Client: What surface of the target does this antibody cover?

Consultant: A patch of helices and neighbouring loops on human carboxypeptidase Z (CPZ), where exposed hydrophobic side chains lie among polar and charged ones.

Client: Here is the target sequence: NPAGECHRPPAADSATCVDLQLRTCSDAAYNHTTFPNLLQHRSWEVVEASSEYILLSVLHQLLEGQCNPDLRLLGCAVLAPRCEGGWVRRPCRHICEGLREVCQPAFDAIDMAWPYFLDCHRYFTREDEGCYDP

And the starting Fv, with its heavy (HC) and light (LC) chains: VH: QVQLVQSGAEVKKPGATVKISCKVSGGTFSYYAMHWVQQAPGKGLEWMGRISPIFGTARYDPKFQGRVTITADTSTDTAYMELSSLRSEDTAVYYCARGDWDFLYYEGMDVWGQGTLVTVSS VL: DIVMTQSPDSLAVSLGERATINCKSSQSVLYSKNNKNYLAWYQQKPGQPPKLLIYWASTRESGVPDRFSGSGSGTDFTLTISSLQAEDVAVYYCQQYYNRWTFGQGTKLEQL

Predicted complex (target, then binder):
């Protein structure tokens, strides 16, 4: 494993990796995830019924493509966090912050708050803590 | 089999308002975007706007902004398009069309209504 | 908005011959993460609603004959009818659905 990518994330030291099975996350750069996810969902049925997943899947359409379509992939990293060799990986916080800066006007235009499950400080980690670029 | 059934043809005078319905049968309503498309006689297709029924959020092409209102009633699986302050150039066939709501699975507009002719004449 | 421009505005083709319709977008409609072009082609006959033929630039909708094919990437796209049939006489529209949903002006295909 690449040493930089195997840094232990602060939230989970070991995990059982399972196949990623979310329709809206099929273009993610990784194939394995774990339960519970970062929102504490424990099954695909729970995730797919959640308001977070539903919002994520329609988000590009709601914003009319006014910001980077990869915003969806940030949400995928929260709902289906990357799992490698028994370790959970989180995307870099600066990626989240950059997307928020670019996308905030689009959210403002439809009077929608930045989604709570995309909180850059709560769900994403710094580069010195072993994050990845989604 | 999913079908989109639109309300019937209308004849209106300038300055009036028209409201066209589009009912979904044989499939789900809430998890798709519903689009409205104008086609003036002998002219091409022009996108007017769409609604995301679950969120109730509608967006419009700037050409129609201020005169068009798109709504949805999830209890009856029906979308509506209302066009106000009608002018003679609004004489056209109006279509509703369905598309997937998820960006990864957009496949264009796969199901279309039969069209509704609106004639605006004095 | 992404502007879609078709060429030619009309063409006449003999039965059994190849018809080629071009479509150009003002901006790329390619999404790199899934490597798909968000480009569709529609066929419309008089008095009928448009019918989806091709999506993702090259994927045929179910029930569409093999003689219809789409190609291209980024900003330049082509619809090809390899051997024209009488029932293919129609107006053809390209459409991008990457950002909003905008149509080309249409191309009228006639039997020569």
């Amino acid at each position: 494993n690449p040493a930089g990518e195997c840094h232990r994330p602060p939230a989970a030291d070991s995990a059982t990796c399972v196949d990623l099975q979310l329709r809206t996350c099929s273009d993610a750069a990784y194939n394995h995830t774990t339960f519970p996810n970062l929102l504490q969902h424990r099954s695909w049925e729970v995730v797919e019924a959640s308001s977070e997943y539903i919002l994520l899947s329609v988000l590009h359409q709601l914003l009319e493509g006014q910001c980077n379509p990869d915003l969806r992939l940030l949400g995928c990293a929260v709902l289906a966090p990357r799992c490698e060799g028994g370790w959970v990986r989180r995307p870099c916080r600066h990626i989240c912050e950059g997307l928020r800066e670019v996308c905030q006007p689009a959210f403002d235009a439809i009077d929608m708050a930045w989604p709570y499950f995309l909180d850059c400080h709560r769900y994403f980690t710094r580069e010195d803590e072993g994050c990845y670029d989604p | 089999q999913v079908q989109l059934v639109q309300s019937g043809a209308e004849v209106k005078k300038p300055g009036a308002t028209v409201k066209i319905s589009c009912k979904v049968s044989g499939g789900t309503f809430s998890y798709y975007a519903m689009h409205w498309v104008q086609q003036a006689p002998g002219k091409g297709l022009e996108w007017m706007g769409r609604i995301s029924p679950i969120f109730g959020t509608a967006r419009y092409d700037p050409k129609f902004q201020g005169r068009v209102t798109i709504t949805a009633d999830t209890s009856t699986d029906t979308a509506y398009m209302e066009l106000s302050s009608l002018r003679s150039e609004d004489t056209a066939v109006y279509y509703c069309a369905r598309g997937d709501w998820d960006f990864l699975y957009y496949e264009g507009m796969d199901v279309w209504g039969q069209g509704t002719l609106v004639t605006v004449s004095s | 908005d992404i502007v879609m421009t078709q060429s030619p505005d009309s063409l006449a083709v003999s039965l059994g011959e190849r018809a080629t319709i071009n479509c150009k977008s003002s901006q790329s409609v390619l999404y790199s993460k899934n490597n798909k072009n968000y480009l569709a082609w529609y066929q419309q006959k008089p008095g009928q609603p448009p019918k989806l033929l091709i999506y993702w630039a090259s994927t045929r909708e179910s029930g569409v004959p093999d003689r219809f094919s789409g190609s291209g990437s980024g900003t330049d796209f082509t619809l090809t009818i390899s051997s024209l049939q009488a029932e293919d006489v129609a107006v053809y529209y390209c459409q991008q659905y990457y950002n909003r949903w905008t149509f080309g002006q249409g191309t009228k295909l006639e039997q020569l």

Consultant: Numbering runs sequentially along each chain, and residues without an HC or LC label are the target's. Every structure and every effect on binding here comes from computation, not experiment.

Client: The first trial pairs HC D102S with LC R100Q. In CDR-H3, the aspartate forms a salt bridge with R23, hydrogen-bonds to T24 and touches S57; in CDR-L3, the arginine forms a salt bridge with E64. Would this variant bind more weakly than our reference, the starting design, or more strongly?

Consultant: Far more weakly, the prediction says, with no reliable bound pose. Losing two charge pairs could explain it, but their effects can't be separated.

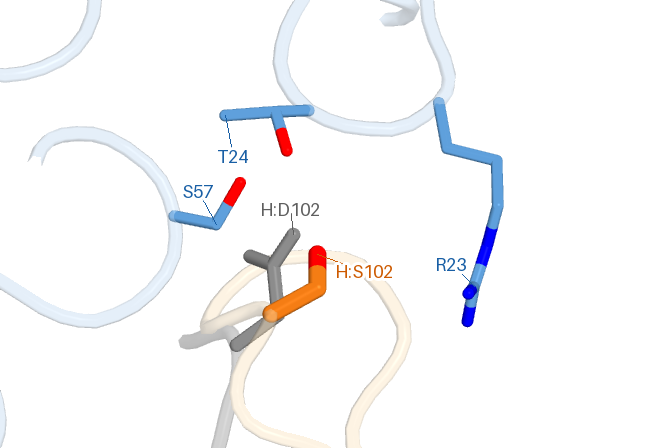
HC D102S near R23, T24 and S57, with the old side chain gray, the new one orange and target residues blue. Only one of the repeated predictions is pictured each time, with dashes for its possible hydrogen bonds; the discussion ignores those that don't recur across predictions.

Client: In CDR-H3, HC L104 rests against T24, D27 and R72. Could you tell me whether HC L104R with LC R100Q improves affinity?

Consultant: No, predicted affinity drops sharply, and the binder's placement is uncertain. Arginine might be repelled by R72, though the LC mutation could also be responsible.

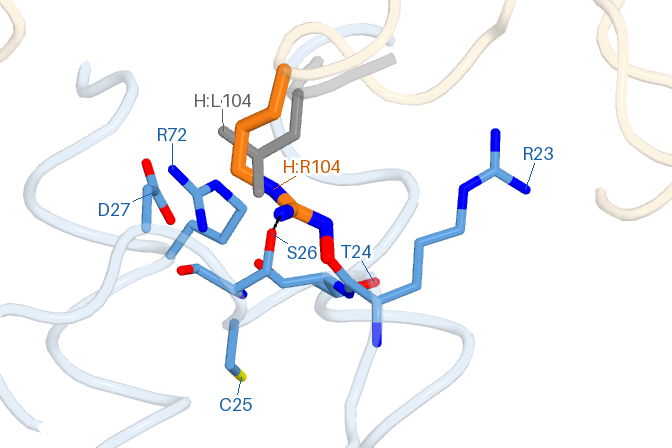
HC L104R near T24, D27 and R72.

Client: Does HC L104P, replacing that same leucine and again with LC R100Q, show enhanced affinity over the reference?

Consultant: No, computed affinity is greatly diminished, with no dependable contacts to inspect. Proline restricts the backbone and might distort the loop.

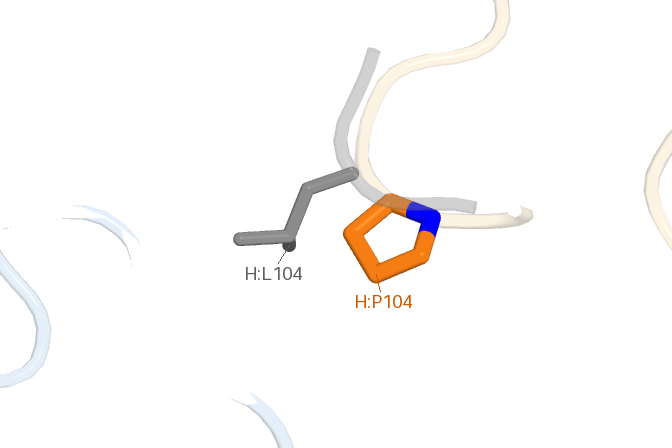
HC L104P, with the reference laid onto the variant's pose.

Client: Is HC L104Q with LC R100Q worse at binding than the reference?

Consultant: Yes, it is predicted to be far worse, again without a settled pose. Three very different replacements fare alike, suggesting that the leucine's fit matters, that the shared LC mutation is costly, or both.

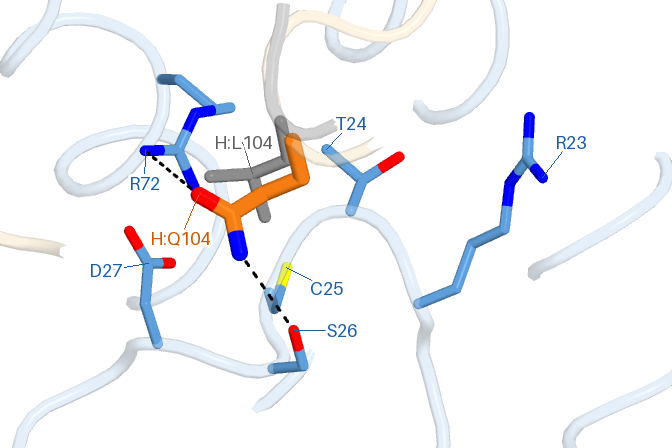
HC L104Q near T24, D27 and R72.

Client: HC F55, in CDR-H2, lies across I54, L55, V58 and L62. Would HC F55L with LC R100Q bind less well?

Consultant: Yes, much less well in the model, which finds no convincing pose. Leucine may cover this hydrophobic patch less fully than a ring does. However, LC R100Q accompanies every mutation so far and could account for all these losses.

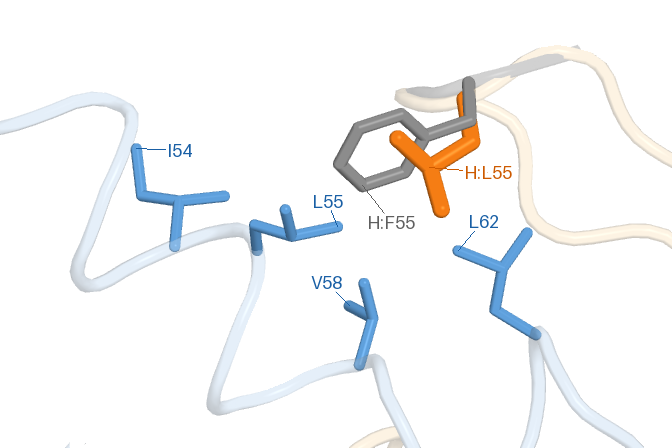
HC F55L near I54, L55, V58 and L62.

Client: LC N99, in CDR-L3, sits against G65. Tell me if LC N99G compromises binding.

Consultant: It doesn't; it strengthens predicted binding, and this variant becomes the reference. The glycine only grazes E64 and G65, and HC D102 loses its salt bridge to R23, so the contacts don't explain the gain. Perhaps glycine lets the loop sit with less strain.

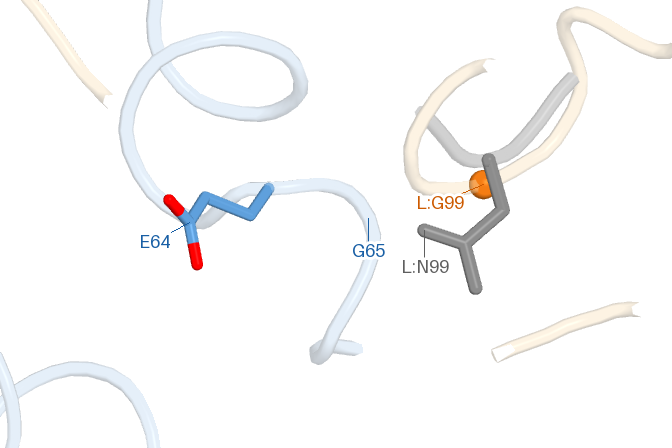
LC N99G near E64 and G65.

Client: In CDR-H3, HC D100 pairs with R23 and HC W101 leans on V58. Would HC D100M with HC W101K bind more weakly than the new reference, or more strongly?

Consultant: Far more weakly, by prediction, and no trustworthy pose emerges. Removing a negative charge near R23 while putting a positive one beside hydrophobic V58 seems a poor match, though neither change is tested alone.

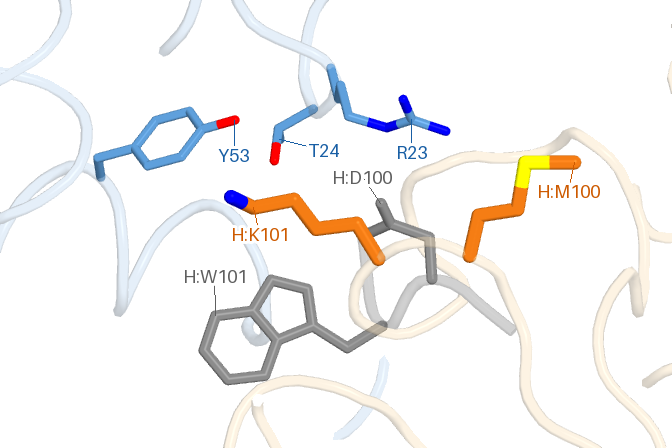
HC D100M and HC W101K with R23, T24 and Y53, the reference laid onto the variant's pose.

Client: Further along that loop, HC F103 contacts H60 and P69, while HC L104 contacts T24 and D27. Does HC F103T with HC L104N improve affinity?

Consultant: No, modelled affinity falls steeply, and the binding geometry is unclear. Two polar side chains probably can't replace the hydrophobic packing of the originals, but the share of each is unknown.

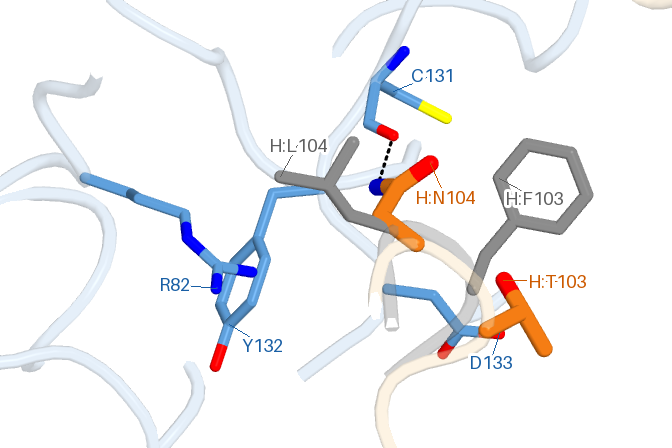
HC F103T and HC L104N with R82, Y132 and D133, the reference laid onto the variant's pose.

Client: HC S52, in CDR-H2, hydrogen-bonds to Q61, and HC W101 still touches V58. Does HC S52I with HC W101Y show enhanced affinity?

Consultant: Yes, predicted affinity is enhanced, and both join LC N99G in the reference. The isoleucine nestles against Q61 and L62. The tyrosine meets S57 and V58, and its backbone hydrogen-bonds to Q61. Elsewhere, HC Y31 reaches I54 while HC T57 leaves L62. A closer fit along this partly hydrophobic helix is plausible, with credit going to the pair.

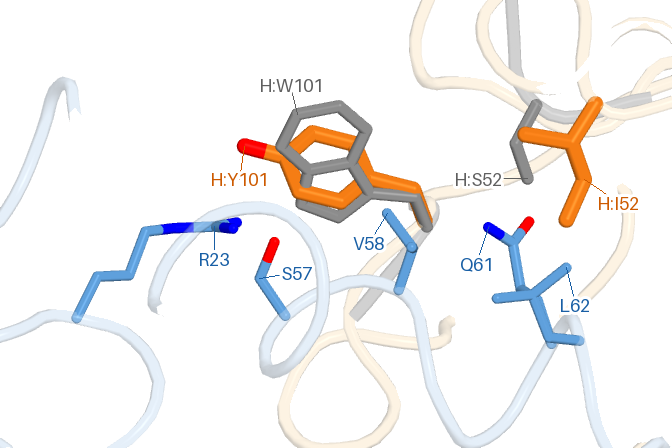
HC S52I and HC W101Y near S57, V58, Q61 and L62.

Client: HC Y106, in CDR-H3, lies against H60 and Q61. Is HC Y106N worse at binding than the reference?

Consultant: No, they're predicted to be comparable, so the reference stays. Asparagine makes no lasting target contact, and the HC Y101 backbone bond to Q61 disappears. New contacts elsewhere, including HC R50 with E64 and HC R59 with I110, may compensate. The ring appears dispensable.

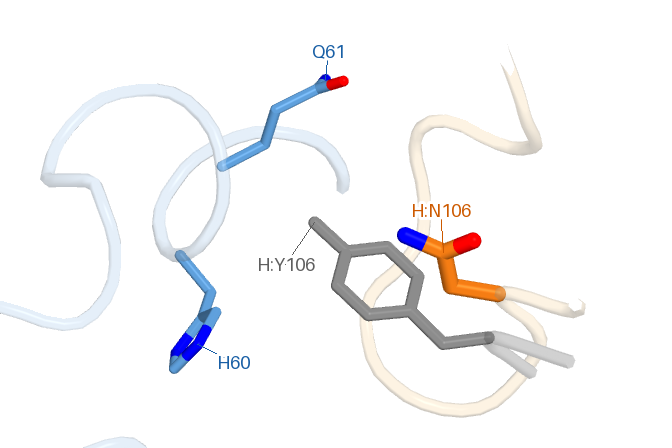
HC Y106N near H60 and Q61.

Client: HC R59, in CDR-H2, presses against E64 and forms a salt bridge with it. Would HC R59Y bind less well?

Consultant: No, it is expected to bind about as well, and it isn't carried forward. Tyrosine gives up the salt bridge but touches E64 and I110, while HC W47 and HC R50 also close in on E64. Packing may stand in for the charge pair.

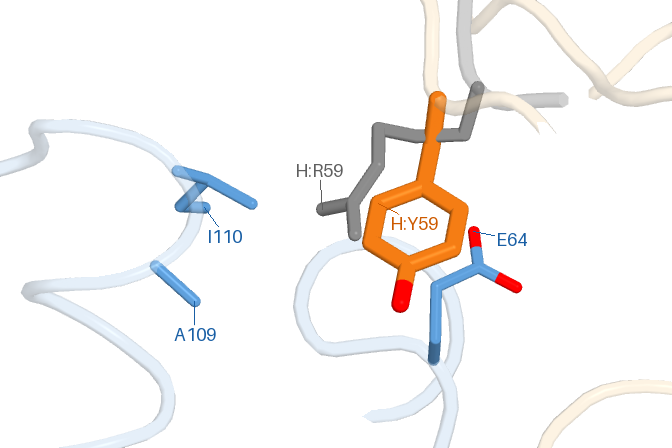
HC R59Y near E64, A109 and I110.

Client: HC Y105, in CDR-H3, rests on R23 and hydrogen-bonds to its backbone and to S26. Tell me if HC Y105W compromises binding.

Consultant: No, predicted binding is intact, at about the same level, and the reference is unchanged. Tryptophan keeps both interactions with R23 but loses the bond to S26, which suggests that bond isn't essential.

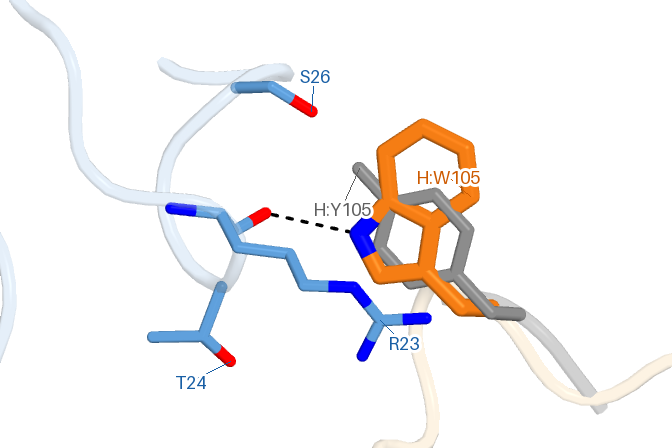
HC Y105W near R23, T24 and S26.

Client: Back to HC Y106, against H60 and Q61. Would HC Y106D bind more weakly than the reference, or more strongly?

Consultant: More strongly, according to the prediction, so it enters the reference. Aspartate hydrogen-bonds to Q61, LC Y98 now leans on H60, and HC R59 bonds to the backbone of A109, although HC I52 and HC Y101 lose contacts with Q61. Since similarly sized asparagine brings no gain, shrinking the side chain is unlikely to be enough. The carboxylate may be a better partner for the Q61 amide.

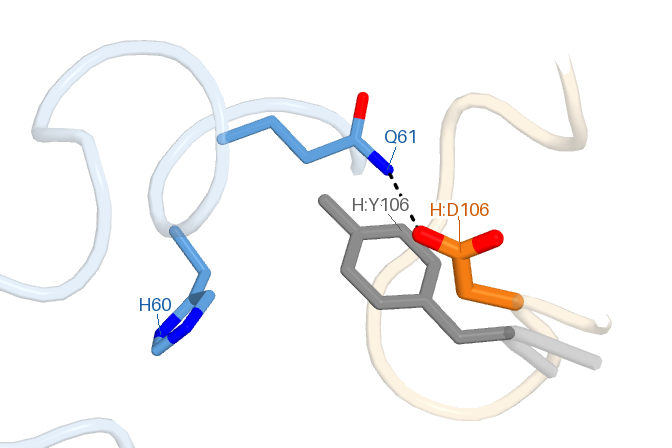
HC Y106D near H60 and Q61.

Client: HC R59 now touches I110 as well as pairing with E64 and bonding to A109. Could you tell me whether HC R59L improves affinity?

Consultant: No, computed affinity is steady, so arginine stays. Leucine keeps the packing against E64 and I110 without the polar bonds. HC T57 gains a bond to the I110 backbone, while HC D100 and HC D102 lose their salt bridges to R23. As with tyrosine, filling this space may matter more than charge.

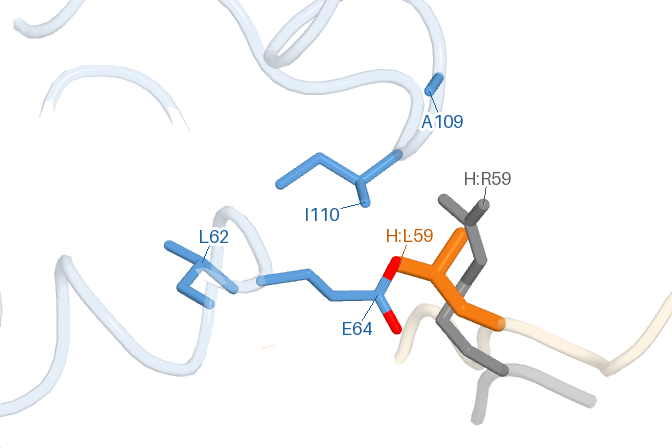
HC R59L near L62, E64, A109 and I110.

Client: Which design comes out best overall?

Consultant: The one carrying HC S52I, HC W101Y, HC Y106D and LC N99G. It is predicted to bind far better than the start, with a confidently modelled interface.

Its sequence is: VH: QVQLVQSGAEVKKPGATVKISCKVSGGTFSYYAMHWVQQAPGKGLEWMGRIIPIFGTARYDPKFQGRVTITADTSTDTAYMELSSLRSEDTAVYYCARGDYDFLYDEGMDVWGQGTLVTVSS VL: DIVMTQSPDSLAVSLGERATINCKSSQSVLYSKNNKNYLAWYQQKPGQPPKLLIYWASTRESGVPDRFSGSGSGTDFTLTISSLQAEDVAVYYCQQYYGRWTFGQGTKLEQL

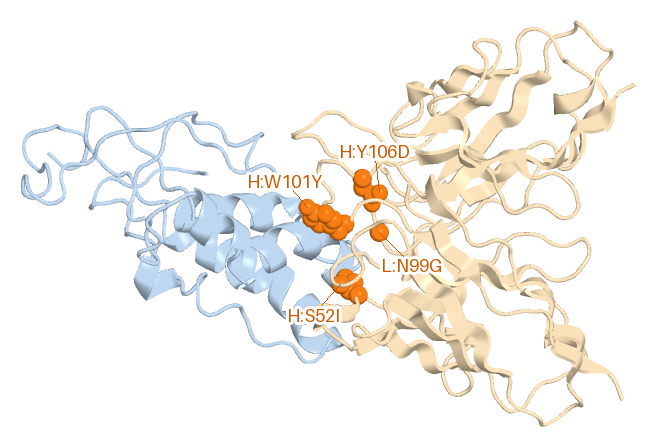
The final complex, with the target pale blue, the binder pale orange and side chains that differ from the start as orange spheres.

Client: So what does this target want from a binder?

Consultant: The predictions favor hydrophobic and aromatic cover for the helix from I54 to L62, supplied by HC Y31, HC I52, HC F55 and HC Y101, with HC F103 against H60 and P69. Within that helix, Q61 seems to suit a short, charged hydrogen-bond acceptor at HC 106. Near G65, glycine is favored over asparagine at LC 99.

Around this core, the best model matches charges: HC D100 and HC D102 face R23, LC K33 faces D70, and HC R59 and LC R100 face E64. Not every salt bridge appears necessary, since HC 59 also accepts tyrosine or leucine, and those to R23 can lapse without a net loss. HC 105 can cover R23 with either tyrosine or tryptophan.

The predictions argue against HC D100M with HC W101K, and against making HC F103 and HC L104 polar together. They also disfavor every tested combination of LC R100Q with a change at HC F55, HC D102 or HC L104. Those losses all come from paired mutations, so the cautious choice is to keep both the hydrophobic core and its charged neighbours.